Designing a minibinder for a Polyangium STAS/SEC14 domain-containing protein

Target sequence: MDPLDAPTPSWEIGRHLVRWERPDLVFLTLRGPTSAAEAMRIRAIYAEIGERVGPYHVVFDASELVFIEAGSRAAWTRADKPYPFRSVLVFGANFSTRAVIMTVYRAGRLVAPSLFEFHFEFVSTEVEARARIDEFRSRAG

Starting binder sequence: NEFAREVASEVAEAARSLGHPELAEFVPSVFRDFVEDNEEEDEVDEEELEEVIEIIAEILLDVLDFVLELEAEEAAAQ

Predicted starting complex, target first:
Amino acid sequence: MDPLDAPTPSWEIGRHLVRWERPDLVFLTLRGPTSAAEAMRIRAIYAEIGERVGPYHVVFDASELVFIEAGSRAAWTRADKPYPFRSVLVFGANFSTRAVIMTVYRAGRLVAPSLFEFHFEFVSTEVEARARIDEFRSRAG
Amino acid sequence: NEFAREVASEVAEAARSLGHPELAEFVPSVFRDFVEDNEEEDEVDEEELEEVIEIIAEILLDVLDFVLELEAEEAAAQ
């Protein structure tokens, strides 16, 4: 069976994991340092999913994220087409990592607001992230 | 934090001198929010704090670079 026909497709990028929980949720886990190449690979996966289902929600587990390389930060801020996100909910980031992630989002939002039109929020836990997404699903529906 | 203010001033001046006052006005809010969040974290030492401040500056300066590249591409297409 084609892995994309599975209910929960997944991709491993180095130590990082992308999991698609159909139809509208993508779970991102970053572990250790991240690089430009890894960011670009993950962006490609996001675009492929978006082509199939339109905008979706992202839950971002940053609890094991250690460092975001300059190239990775640039890859996320220098968007060339809209991110296919309705929301991004981040949990587990330490203080320094949280500051970097927030700056990437705010900078991207400032220079390319049409490409960063998604809701962005830090939450405490995965449970909270999923509860927030359920709220968004109810209002859309 | 004096270092955060100095860095913020330098990044804002770079943006202003290159014709981007909206970015220049945005810069202080980024550093202020970071400093206020850090005041709640007892265990971040000064060297780590300064390293993160420099990374924030790098992100903002890369954004300025990107805006200039887009403007140059638009000018060339005219």

Every structure here is a computed model, and whether a change strengthens, weakens or maintains binding is likewise predicted, not measured.

Trial 1. V52->T, in the binder's third helix, is expected to help. Valine rests against the target's S96. Threonine, similar in shape, keeps that contact and adds a hydrogen bond to the serine, which probably explains the gain. The binder's E48 also settles against S96, and its I55 against the target's V100. This design becomes the baseline.

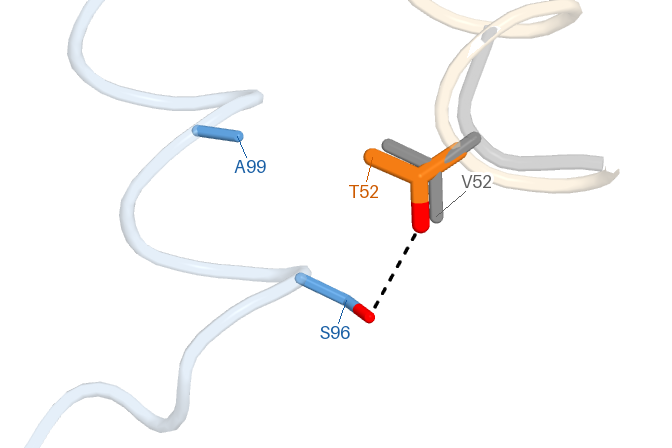
V52->T beside the target's S96 and A99, with the old side chain in gray, the new one in orange and target residues in blue. Only one of the repeated predictions is pictured each time, with dashes for its possible hydrogen bonds; the description keeps to bonds found in a majority of the models.

Trial 2. V63->N, further along the third helix, is expected to hurt. Asparagine meets the same target residues as valine, A107 and V111, while the binder's F26 loses touch with A107. An amide may be poorly suited to these nonpolar neighbors, whose side chains offer it no hydrogen bonds. V63 stays.

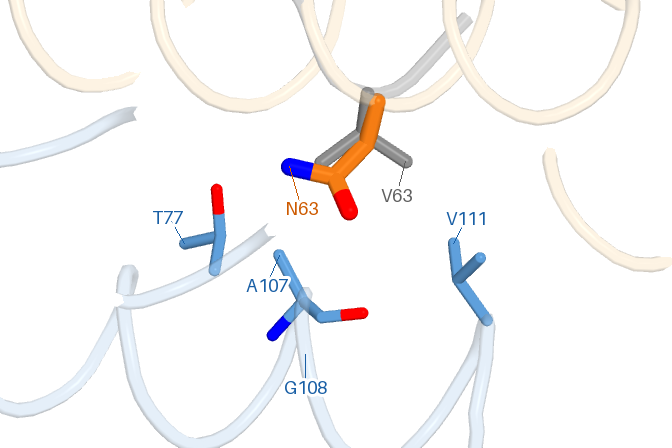
V63->N with the target's T77, A107, G108 and V111.

Trial 3. Together, I56->T and E58->Y in the third helix are expected to hurt badly. In the baseline, I56 grazes the target's A99 and T103, and E58 forms a salt bridge with the target's R73. The variant cannot be placed reliably on the target, so its contacts are unknown. Lost charge pairing or lost nonpolar bulk could be responsible, and neither change is kept.

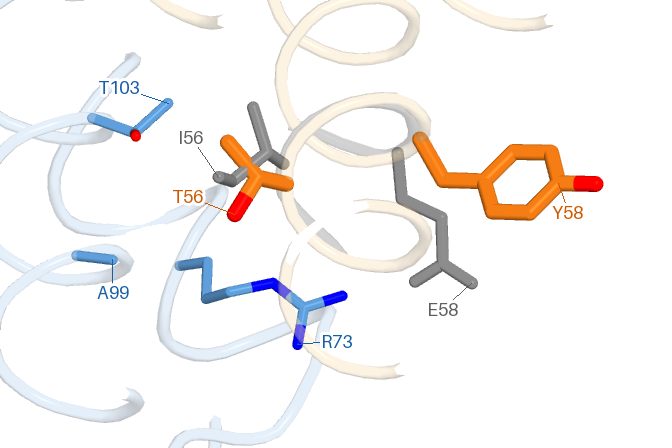
I56->T and E58->Y laid onto the earlier design's pose, near the target's R73, A99 and T103.

Trial 4. D33->S in the second helix comes with E58->S, and the pair is expected to hurt. D33 had a salt bridge to the target's R106, which serine hardly reaches. At binder position 58, the salt bridge to R73 becomes a hydrogen bond. These arginines seem to prefer acidic partners, though the two losses cannot be weighed separately. The baseline stands.

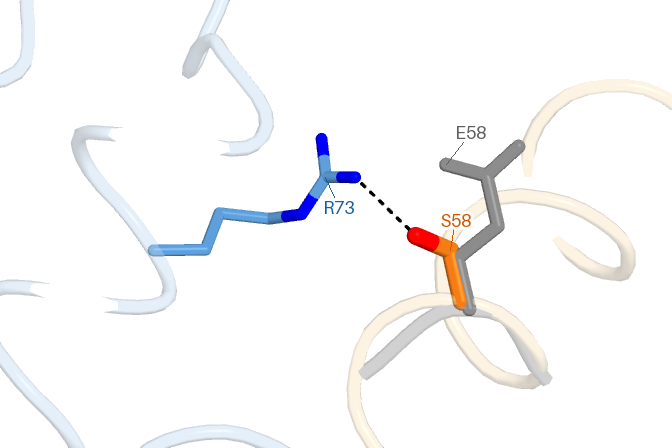
E58->S next to the target's R73.

Trial 5. With D62->N and E69->G in the third helix, the expected harm is large. Both acids formed salt bridges with R78, in a target loop, and D62 also made a hydrogen bond to it involving the backbone. N62 only skims the target's A74, T77 and R78, and G69 has no lasting contact. Releasing R78 is the likely cost, and glycine may also loosen the helix. Both acids stay.

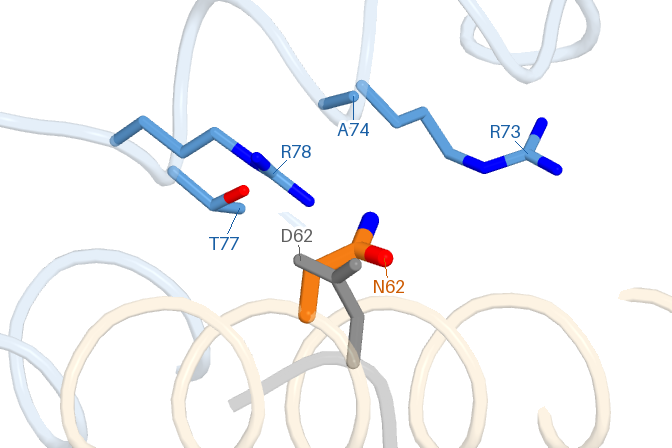
D62->N among the target's R73, A74, T77 and R78.

Trial 6. T52->L and I55->W, about a helical turn apart, are expected to hurt severely. In the baseline, T52 hydrogen-bonds to the target's S96, and I55 lies against the target's R73 and V100. No trustworthy bound arrangement emerges for the variant. Leucine has no hydroxyl and tryptophan may crowd the site, but both explanations are conjecture. The pair is dropped.

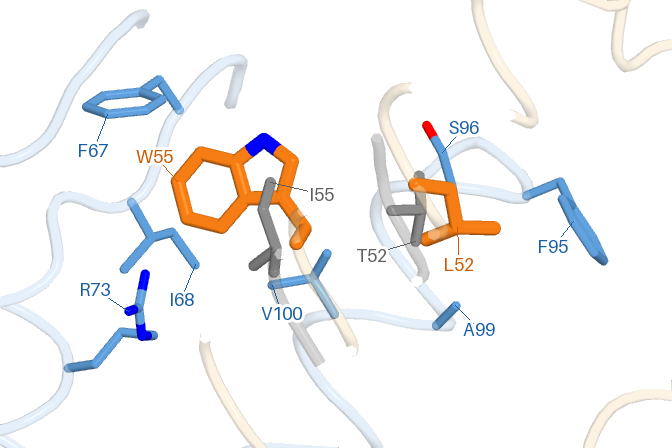
I55->W and T52->L with nearby target residues, including F67, R73, S96 and V100.

Trial 7. For V30->A, in the second helix, the expectation is that it hurts. Valine lightly touches the target's T103 and R106, whereas alanine brushes only R106. The binder's F26 slips off the target's A107, while its D37 gains contact with the target's F95. Valine may support neighboring side chains more than its own faint contacts suggest, and it stays.

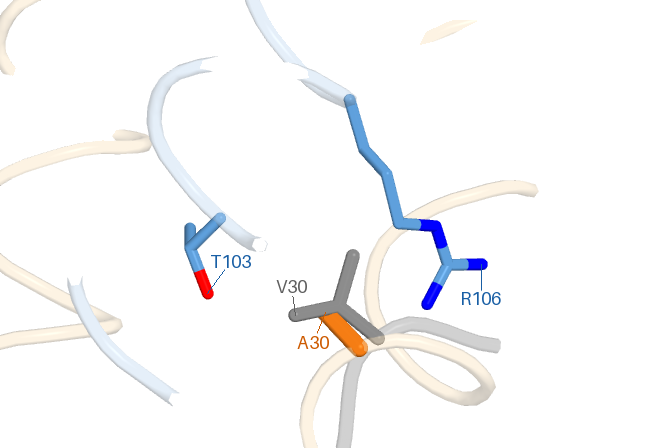
V30->A near the target's T103 and R106.

Trial 8. Combining I55->T with E69->A is expected to hurt. Threonine still meets the target's R73 and V100, but has less nonpolar surface than isoleucine. Alanine gives up the salt bridge to the target's R78, and the binder's D62 loses its backbone hydrogen bond there. As in trial 5, a looser hold on R78 may contribute, although position 55 could share the blame. Neither change is kept.

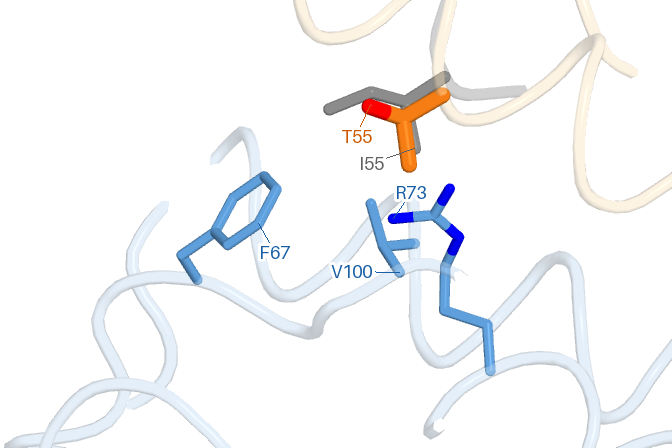
I55->T with the target's F67, R73 and V100.

Trial 9. L49->A, in the third helix, is expected to make little difference. Leucine only grazes the target's F95, and alanine makes no consistent contact, so this position appears to add little. The binder's F26 loses A107 and its D37 gains F95, just as in trial 7, so those shifts alone are a poor guide to the outcome. The baseline keeps L49.

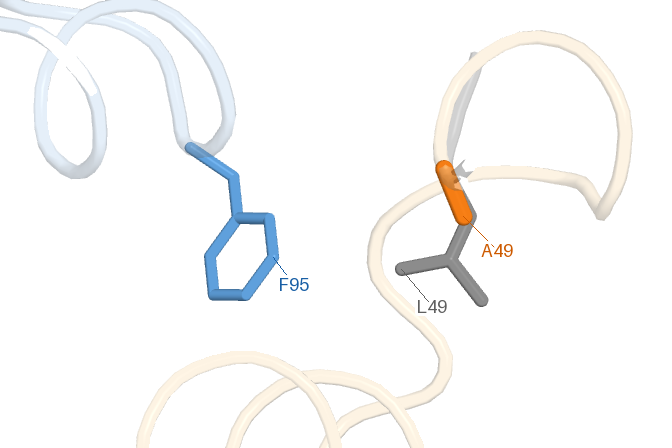
L49->A near the target's F95.

Trial 10. L70->F, late in the third helix, is expected to hurt. Leucine has a faint contact with the target's V111, which the larger ring fails to keep. The same F26 and D37 shifts recur, and the binder's E41 leaves the target's F95. These small differences do not clearly explain the result. L70 stays.

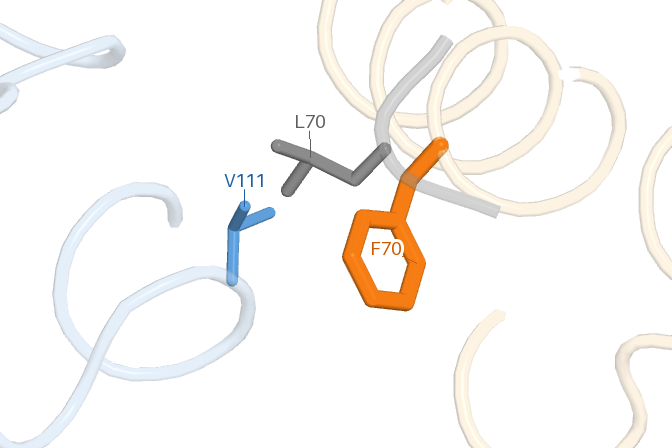
L70->F near the target's V111.

Trial 11. S29->E in the second helix and V63->T in the third are together expected to help. S29 hydrogen-bonded to the target's R106, which E29 only brushes. T63 keeps valine's contact with the target's A107 but not with V111. The contacts do not explain the gain. Glutamate may add a loose attraction to the arginine, and threonine preserves the branched shape that asparagine lacked in trial 2, but neither can be credited alone. Both enter the baseline.

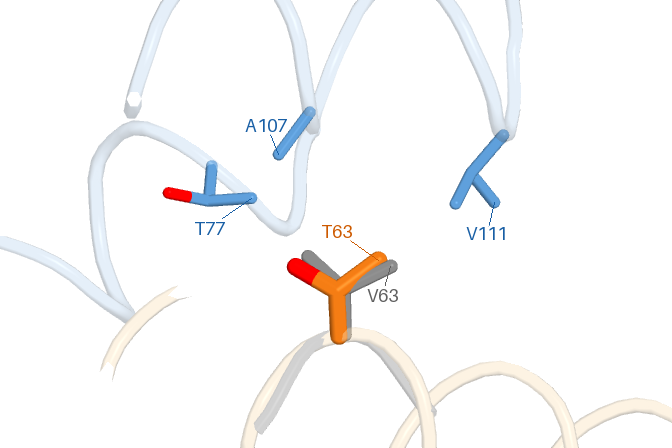
V63->T with the target's T77, A107 and V111.

Trial 12. The pairing of F26->Y, in the second helix, with I59->V, in the third, is expected to hurt. F26 lies against the target's R106, A107 and L110. Tyrosine adds hydrogen bonds to R106, including its backbone, but loses A107. Valine retains isoleucine's contacts with the target's R73, T103 and V104 but misses V100, and the binder's E22 leaves L110. The new hydrogen bonds apparently cannot offset the lost packing, and both changes are dropped.

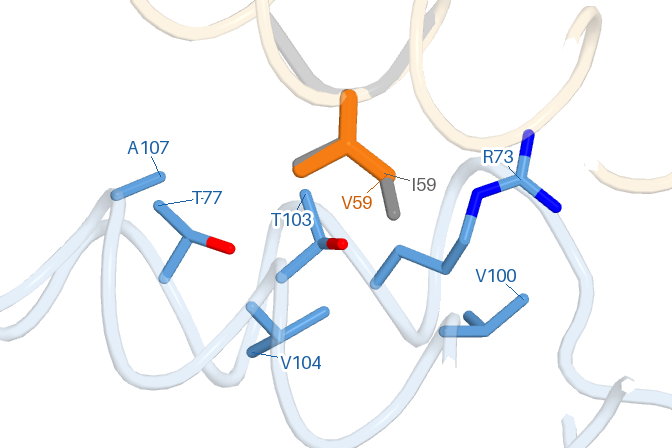
I59->V surrounded by target residues including R73, V100, T103 and V104.

Trial 13. E22->W in the second helix, with E41->M in a binder loop, is expected to hurt. The new side chains meet the same target residues as the old, L110 and F95 respectively. Elsewhere the binder's D37 gains a salt bridge to the target's R98 and its T52 reaches F95, but F26 loses A107 and E48 loses both its hydrogen bond and its packing with S96. These indirect losses may outweigh any benefit from more hydrophobic side chains. Both glutamates stay.

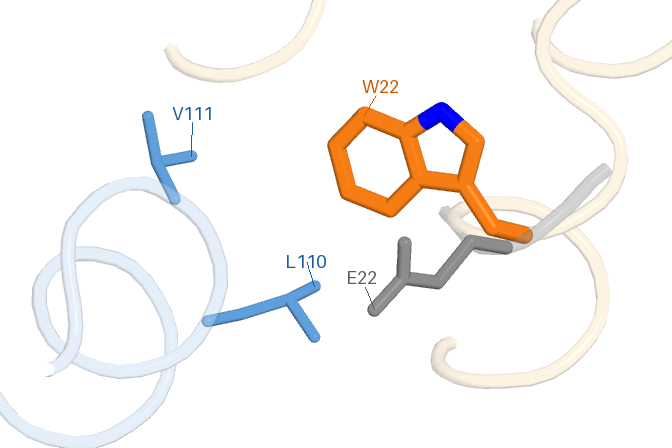
E22->W beside the target's L110 and V111.

Trial 14. I55->R and L70->V are expected to hurt a great deal. R55 keeps the target's V100 but trades R73 for F67, and V70 loses leucine's light touch on V111. The binder's D62 abandons both its bonds to R78 and pairs with R73, while T63 replaces F66 against V111. A positive charge near R73 may upset the surrounding charge pairs, though that change is not tested alone. The baseline holds.

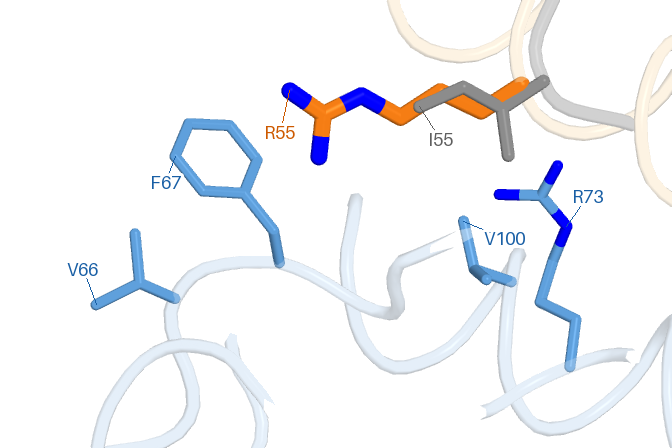
I55->R with the target's V66, F67, R73 and V100.

Trial 15. On its own, D37->F in the second helix is expected to hurt. Aspartate lightly touches the target's F95 and M102, whereas phenylalanine presses against F95 and R98. Meanwhile the binder's E48 loses its hold on the target's S96, as in trial 13. The ring may gain its own contacts by displacing a more useful one, so D37 stays.

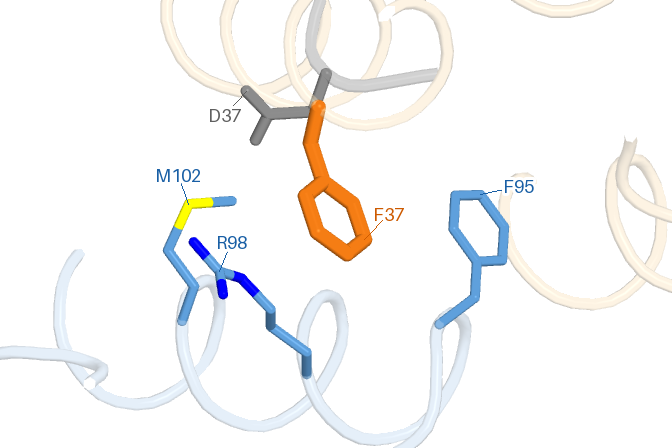
D37->F with the target's F95, R98 and M102.

Trial 16. When F26->V accompanies D33->Q, the result is expected to hurt. Valine reaches only the target's L110, losing the ring's contacts with R106 and A107, and the binder's E22 comes away from L110. Glutamine lies against R106 but cannot form aspartate's salt bridge. Both changes plausibly loosen the second helix's grip around R106, and neither is kept.

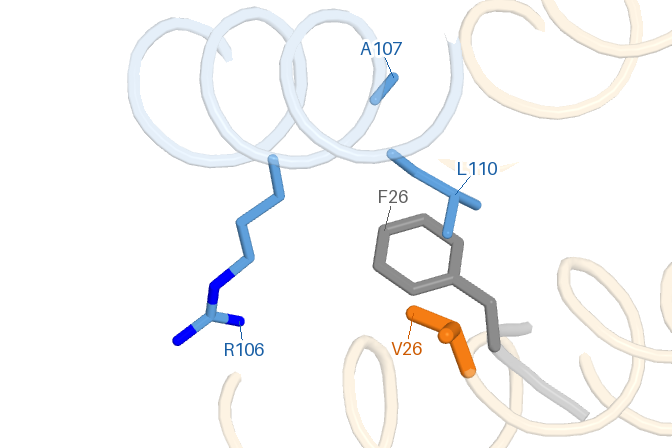
F26->V with the target's R106, A107 and L110.

Trial 17. N38->Q, in the second helix, is expected to help. Both amides rest against the target's F95, and the difference appears nearby, where the binder's E41 gains a salt bridge to the target's R98. The longer side chain may position the adjoining binder loop better. The change joins the baseline.

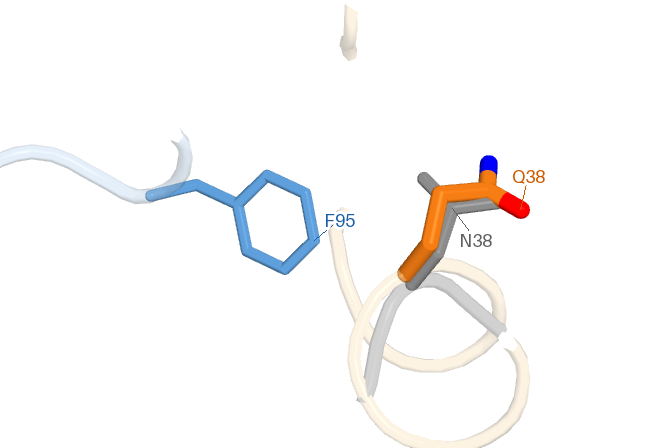
N38->Q against the target's F95.

The best design overall carries S29->E, N38->Q, V52->T and V63->T. It is predicted to bind far better than the starting design, with a confidently modelled interface.

Final binder sequence: NEFAREVASEVAEAARSLGHPELAEFVPEVFRDFVEDQEEEDEVDEEELEETIEIIAEILLDTLDFVLELEAEEAAAQ

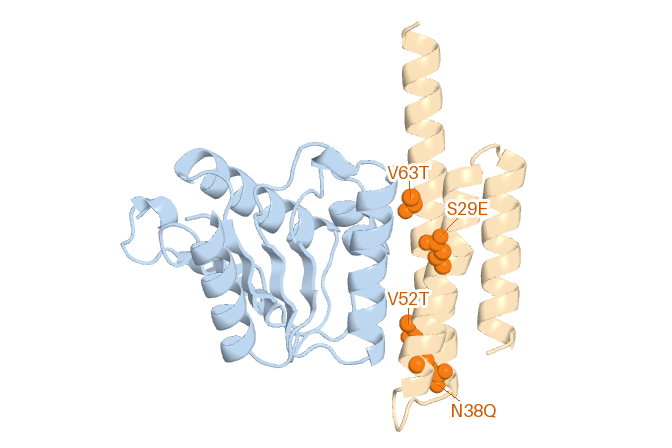
The whole final complex, with the target in pale blue, the binder in pale orange and the side chains that differ from the start as orange spheres.

Against this target, the predictions favor a nonpolar center flanked by acids that meet the target's arginines. In the center, the binder's I55, I56, I59 and L60 cover the target's V100, T103 and V104. The binder's F26 spans R106, A107 and L110, while its F66 and V67 meet V111. Among the acids, the binder's D33 pairs with R106, E41 with R98, E58 with R73, and D62 and E69 with R78. Much of the evidence comes from paired changes, so it supports this pattern more firmly than any single residue.

At the target's S96, the models favor a small hydroxyl-bearing side chain at binder position 52, alongside E48. The target's F95 is covered by the binder's F34, D37, Q38, E41 and V44, with glutamine preferred to asparagine at 38. Binder position 63 appears to suit a compact branched residue, with threonine favored in company with E29.

The predictions argue against removing the acids that face arginines, shrinking F26, V30 or I59, placing asparagine at 63, or putting a bulky or positive side chain at 55. They also discourage adding aromatic rings at binder positions 22, 37 and 70, where the variants lose existing contacts elsewhere in the interface.